Side-chain changes in a minibinder against a Hydrogenophaga VOC family protein

The binder covers a surface of this Hydrogenophaga VOC family protein that is made mostly of β-strands, with a short helix and loop at one side. Aromatic and other nonpolar side chains lie there among charged ones. The binder, 69 residues long, lays its helix across this surface and pairs its second and third strands with the target's backbone. Every structure and outcome here is a computer prediction, not a laboratory measurement.

Target sequence: MAITKLRLAYHVHDDVAALSAFYEKALGFEYLFQDADRWLEMKVGDARFALASRAEAAEACRGPVLVFDSDDLEADADAIRRHGGEVTGQRDMGAHGRTLTARDPSGTVFQLFARPKGRHPT

Starting binder: LPRYRGYMRVYAKRPGDKRPILVAVREVDLKTNPDLVDDAAESVAFMASNKHPGAVIGVDYRAEEVPPQ

Folding the sequences together gives this model.
């Protein structure tokens, strides 16, 4: 298993600014940064939570999308398939890494994120 | 406290393209923390990869202090 952490959860919504006020004011989430009406990212302790417009979502989703860090996308893709999941897409972000979109056996969409491994250790 | 904004140019290079093509320009509100610009660029790249399947995404970015109003 090459999953290393839960990177973030993002909640798909048509009006990210309006909904962010609820999480900030009612639940005390800490605002971090905002890309217009497309993405607003918040912090909850050590965890990240974001609101994303429907146009920015990986695919049509009804609930939040969980994103996990992976250090071996190919091994995780194989494990997903062996255990009743489905890999539905892979994306290349160049210097920012790669992503994989999948469904668990219940049909719930999630994503994996892998950083490029080309940096030298410090 | 000073405020910061992240300025970003988003490029996509599809198979067969000779060079990356500028597909978006973004301004990200960083509030008072310019150190978040790397995280913001990752999120911008992540979002762009969803909109441009099959392309390699690149983001050129910087954080700048916003002048007082």

Each mutant is made from, and compared with, the template, meaning the best design so far.

1. K31L changes a lysine on the binder's second strand that rests against the target's Tyr31. For this mutant, the predicted strength of binding grows. Leucine keeps the tyrosine contact, while elsewhere the salt bridge from binder Arg26 to target Asp35 and the hydrogen bond from binder Ser43 to target Glu41 drop out. The contacts do not explain the gain, though an uncharged residue may suit this spot better. K31L enters the template.

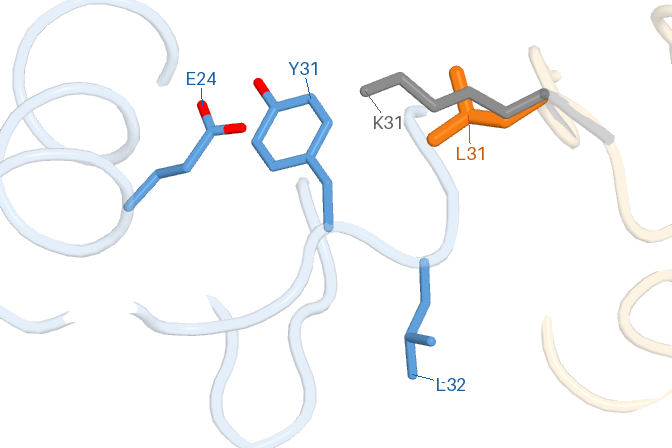
K31L beside target Tyr31 and Leu32, with the old side chain gray, the new one orange and the target's residues blue. Throughout, dashed lines are the polar contacts of just the one model drawn; the text counts only contacts that most of the models share.

2. L31G strips away the leucine side chain that lies on target Tyr31. Once it is introduced, the modelled interaction persists much as before. Glycine hardly reaches target Tyr31 or Leu32, but binder Asp29 gains a hydrogen bond to the tyrosine. That bond may compensate, or the earlier gain may owe more to losing lysine than to adding leucine. The template keeps Leu31.

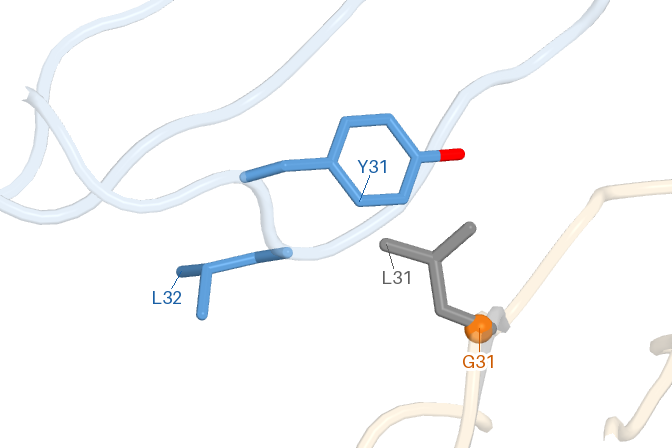
L31G with target Tyr31 and Leu32.

3. S49D changes a helix serine that sits against target Arg91 and makes a backbone hydrogen bond to it. With S49D, the predicted hold on the target loosens sharply, and no reliable pose emerges. An acid might seem a natural partner for arginine, but target Asp92 and Met93 are also close. The carboxylate may be repelled or partly buried. Serine stays.

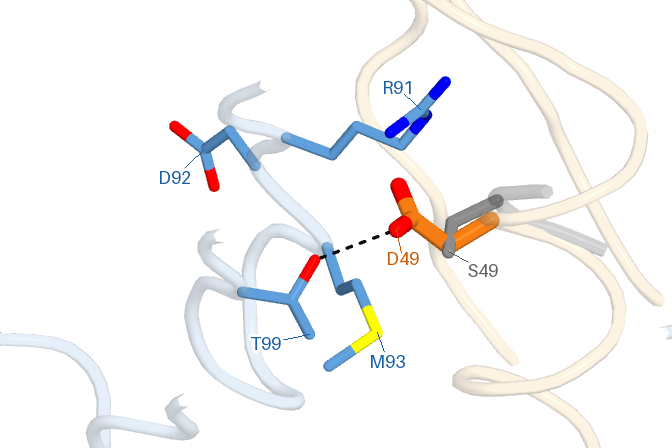
S49D with target Arg91, Asp92, Met93 and Thr99.

4. L36F enlarges a helix residue that touches target Leu32 and Phe33. With it introduced, the computed affinity holds about steady. The ring keeps Leu32 and trades Phe33 for target Arg48, apparently an even exchange at a site with room to spare. The change is not kept.

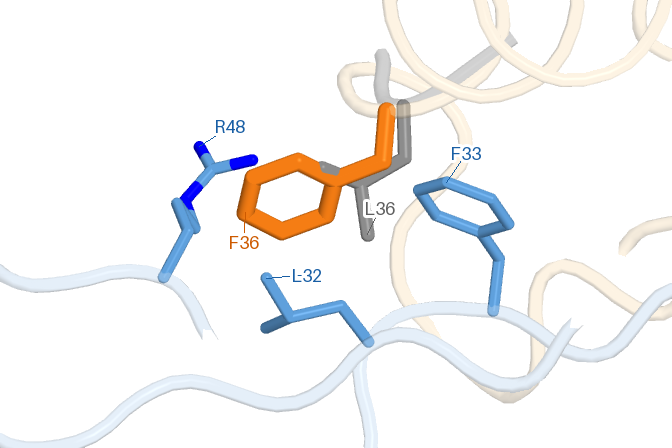
L36F with target Leu32, Phe33 and Arg48.

5. A45L changes a helix alanine tucked against target Met93 and His96. It yields a binder predicted to grip less firmly than the template. The complex cannot be modelled with confidence, so leucine's contacts are unknown. Probably the helix lies too close to the target here for a larger side chain, and alanine remains.

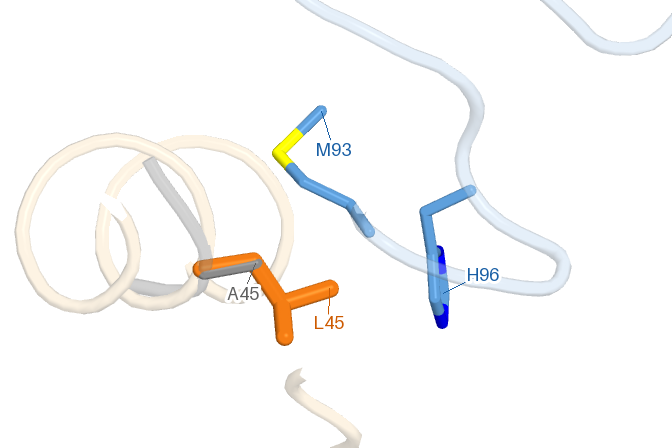
A45L with target Met93 and His96.

6. Consider K51R, at a helix lysine that forms a salt bridge with target Glu56. In the prediction it tends to leave binding alone. Arginine makes the same bridge, which suggests that either positive group serves here. The template retains lysine.

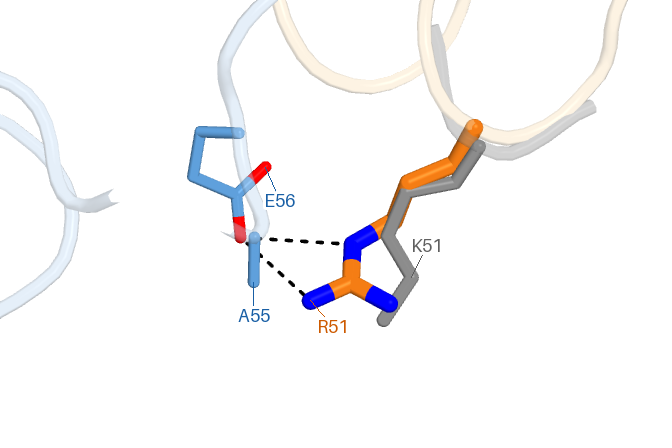
K51R with target Ala55 and Glu56.

7. D39Y replaces a helix aspartate that touches target Phe33 and pairs with target Arg48. For this mutant, the predicted strength of binding shrinks, and the binder's placement becomes uncertain. Tyrosine cannot supply the negative charge that the arginine attracts, and its bulk may add to the cost. Aspartate stays.

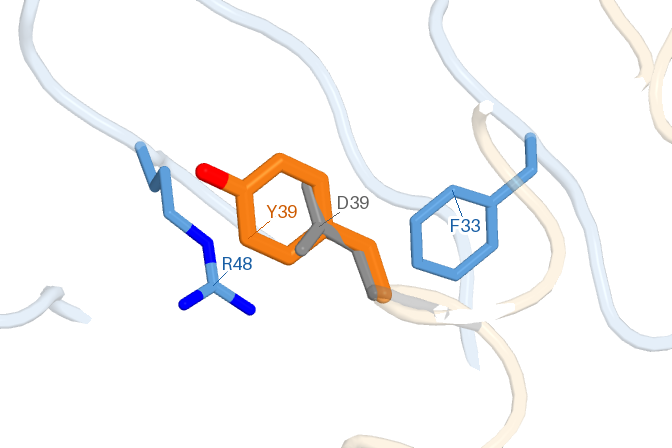
D39Y with target Phe33 and Arg48.

8. V44A trims a helix valine that only grazes target Asp35. Once it is introduced, the modelled interaction weakens, with no dependable pose. So slight a contact does not account for the loss. Valine may instead support the helix against the binder's own strands, and it is retained.

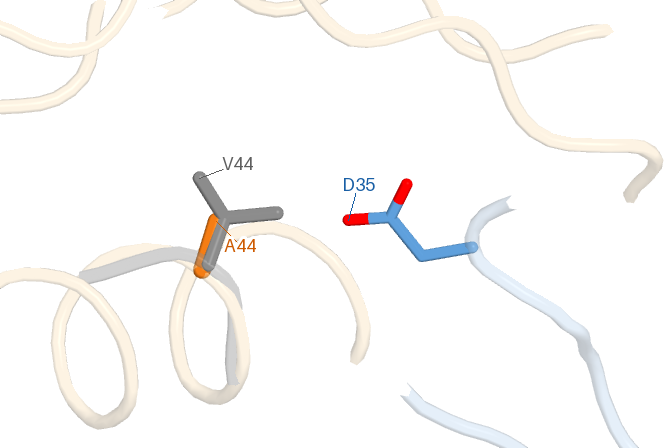
V44A with target Asp35.

9. V59Y changes a valine on the binder's third strand that makes only glancing contact with target His96. With V59Y, the predicted hold loosens greatly, and the model settles on no trustworthy arrangement. A large ring might crowd the binder's core or displace the strand that meets the target. The change is dropped.

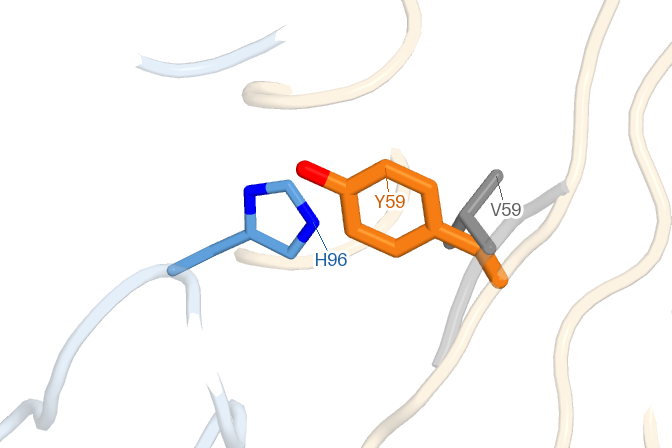
V59Y with target His96.

10. A45M returns to the binder alanine that lies against target Met93 and His96. With it introduced, the computed affinity falls, and the pose is uncertain. Methionine is unbranched and more flexible than leucine, yet both lose to alanine, which points to size as the problem. Ala45 remains.

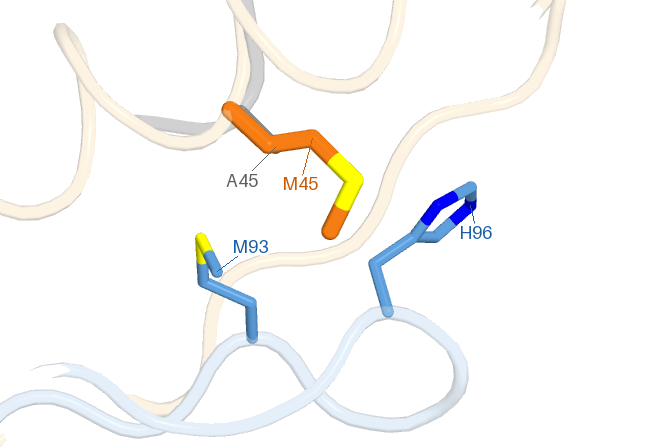
A45M with target Met93 and His96.

11. V56N changes a third-strand valine that leans on target Asp92. It yields a binder expected to grip less firmly, with no secure placement on the target. The neighboring binder Ile57 pairs with the target's backbone, and asparagine favors strand geometry less than β-branched valine does, so that pairing may suffer. Valine is kept.

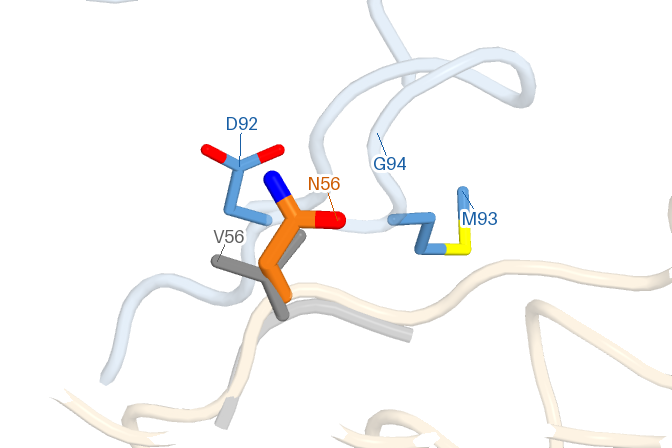
V56N with target Asp92, Met93 and Gly94.

12. Consider M47R, at a helix methionine that rests on target Trp39 and Glu56. It is predicted to improve binding by a wide margin. Arginine still lies on the tryptophan and forms salt bridges with target Asp35 and Glu56, which apparently outweigh the like charge of target Arg38 nearby. Binder Ser43 gains a hydrogen bond to target Trp39, and binder Asn50 one to target Gln111. Binder Phe46 exchanges target Trp39 for Phe113, while binder Leu36 and Asp39 leave target Phe33. The template becomes K31L/M47R.

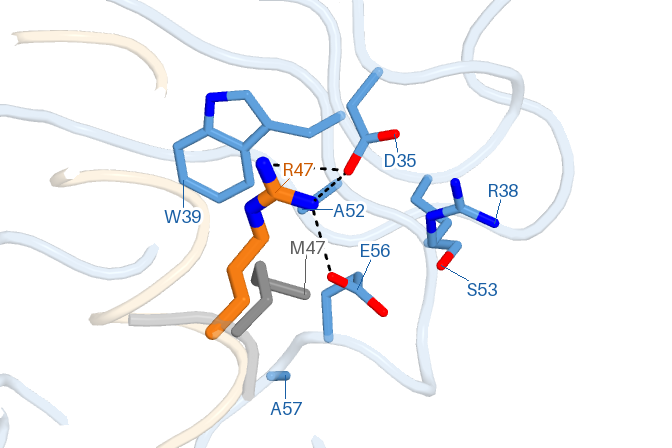
M47R with target Asp35, Arg38, Trp39 and Glu56.

13. R47F replaces the binder arginine that lies on target Trp39 and links target Asp35 and Glu56. For this mutant, the predicted strength of binding shrinks drastically. The ring contacts target Tyr10, Trp39, Ala52 and Glu56, but the arginine's salt bridges vanish, as does the hydrogen bond from binder Ser43 to the tryptophan. Binder Arg26 regains its bridge to target Asp35 without rescuing the design. Nonpolar packing seems a poor substitute for charge between these acids, and arginine stays.

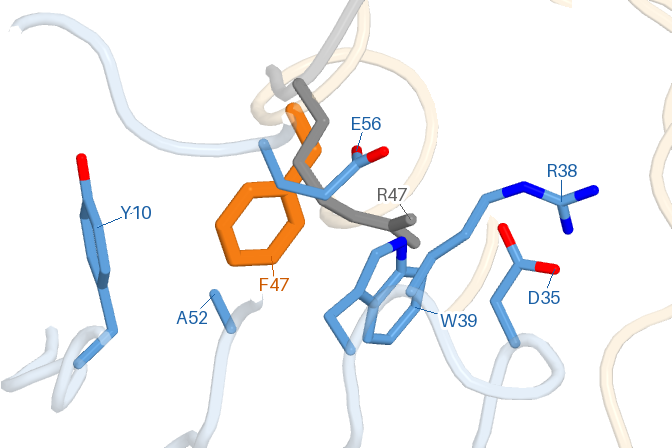
R47F with target Tyr10, Asp35, Trp39, Ala52 and Glu56.

14. R47K keeps a positive charge where arginine pairs with target Asp35 and Glu56. Once it is introduced, the modelled interaction weakens. Lysine bridges to Asp35 and touches target Arg38, Trp39 and Glu56, but forms no salt bridge with the glutamate. Binder Ser43 again loses its hydrogen bond to the tryptophan. Arginine's broad guanidinium group can probably span the acids as lysine's compact amine cannot, and the template keeps it.

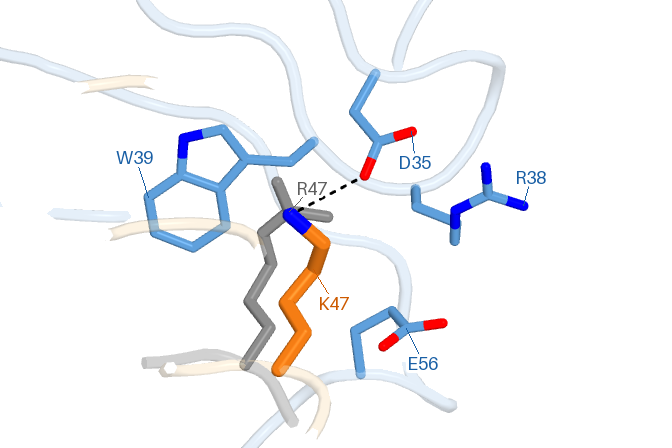
R47K with target Asp35, Arg38, Trp39 and Glu56.

15. L31I swaps the binder leucine on target Tyr31 for its β-branched isomer. With L31I, the predicted hold is essentially unchanged. Isoleucine makes the same contact. Taken with the glycine mutant, this suggests that side-chain shape matters little here. Leucine remains.

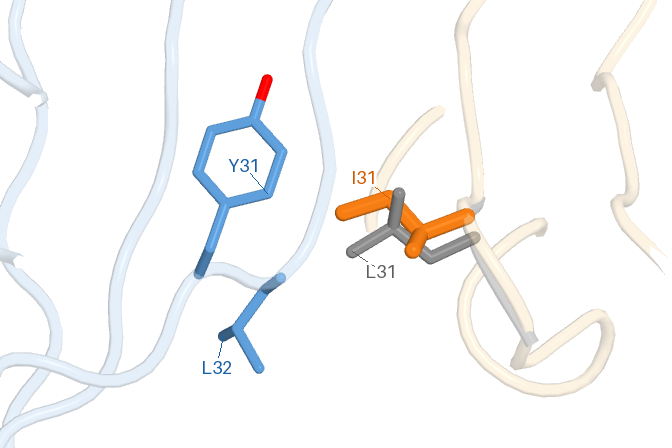
L31I with target Tyr31 and Leu32.

16. E42G removes a helix glutamate that forms salt bridges with target Arg7 and Arg115 and touches target Phe113. With it introduced, the computed affinity stays about level. Glycine merely brushes target His96, and binder Phe46 and Asn50 lose their links to target Phe113 and Gln111, respectively. The contacts would suggest a loss, but the bridges may be worth little, as is common for ion pairs exposed to water. The change is not adopted.

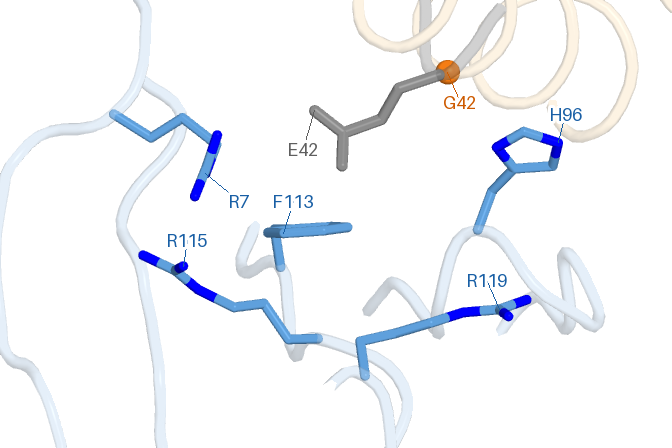
E42G with target Arg7, His96, Phe113 and Arg115.

17. E42Q puts a neutral amide in place of the same glutamate, the partner of target Arg7 and Arg115. It yields a binder predicted to grip about as firmly as the template. Glutamine keeps the contact with target Phe113 and hydrogen bonds to the backbone of target His96. As with glycine, the charge appears dispensable. Glutamate stays, since neither mutant improves on it.

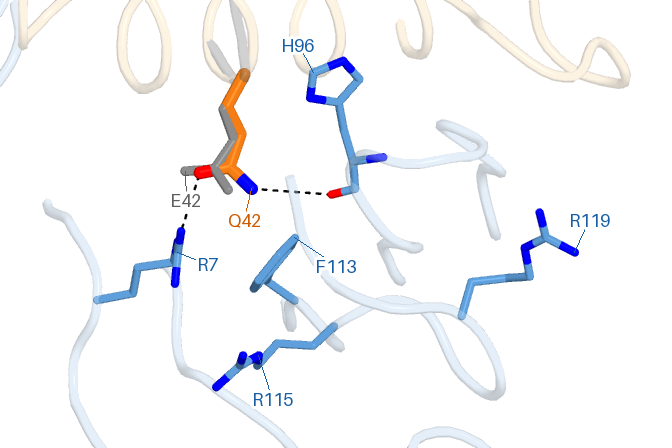
E42Q with target Arg7, His96, Phe113 and Arg115.

18. Consider N50H, at a helix asparagine that lies on target Ala57 and Ala58 and hydrogen bonds to target Gln111 and the backbone of target Glu56. It is predicted to improve binding. Histidine preserves these contacts and adds a hydrogen bond to the Ala58 backbone, although binder Pro53 leaves target Arg91. The imidazole probably helps by reaching further along the loop while remaining polar. N50H joins the template.

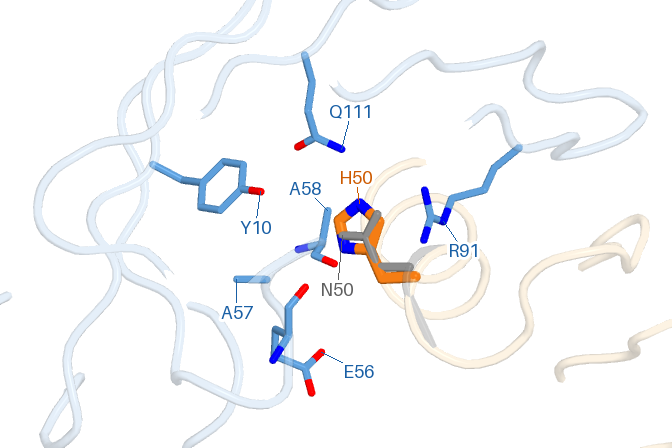
N50H with target Glu56, Ala57, Ala58 and Gln111.

The best design overall is K31L/M47R/N50H, which has a confidently modelled interface and is predicted to bind far better than the starting binder.

Final binder: LPRYRGYMRVYAKRPGDKRPILVAVREVDLLTNPDLVDDAAESVAFRASHKHPGAVIGVDYRAEEVPPQ

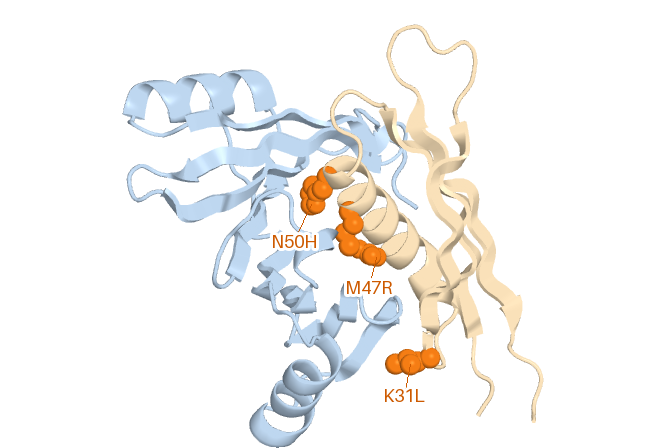
The whole final complex, with the target pale blue, the binder pale orange and the side chains changed by K31L/M47R/N50H as orange spheres.

The predictions favor a binder whose helix carries most of the interface. At binder position 47 they favor arginine, lying on target Trp39 between Asp35 and Glu56, over methionine, lysine or phenylalanine. At position 50 they prefer histidine to asparagine for hydrogen bonding to the target's backbone at Glu56 and Ala58. They also favor aspartate at 39, facing target Arg48, and small residues, alanine at 45 and serine at 49, beside the target's stretch from Arg91 to His96.

Some contacts persist in the final model but are never tested directly. Binder Phe46 sits among target Tyr10, Met93, Thr99, Gln111 and Phe113, binder Ser43 meets target Phe33 and Trp39, and binder Asp29 and Ile57 pair with the backbone of target Gln34 and Asp92.

The models allow more freedom elsewhere on the binder: leucine, isoleucine or glycine at 31, leucine or phenylalanine at 36, glutamate, glutamine or glycine at 42, and lysine or arginine at 51. They disfavor lysine at 31, tyrosine at 39, bulk at 45 and aspartate at 49. They also favor keeping the valines at 44, 56 and 59, where every replacement tried lowers predicted binding even though the valines make little contact with the target.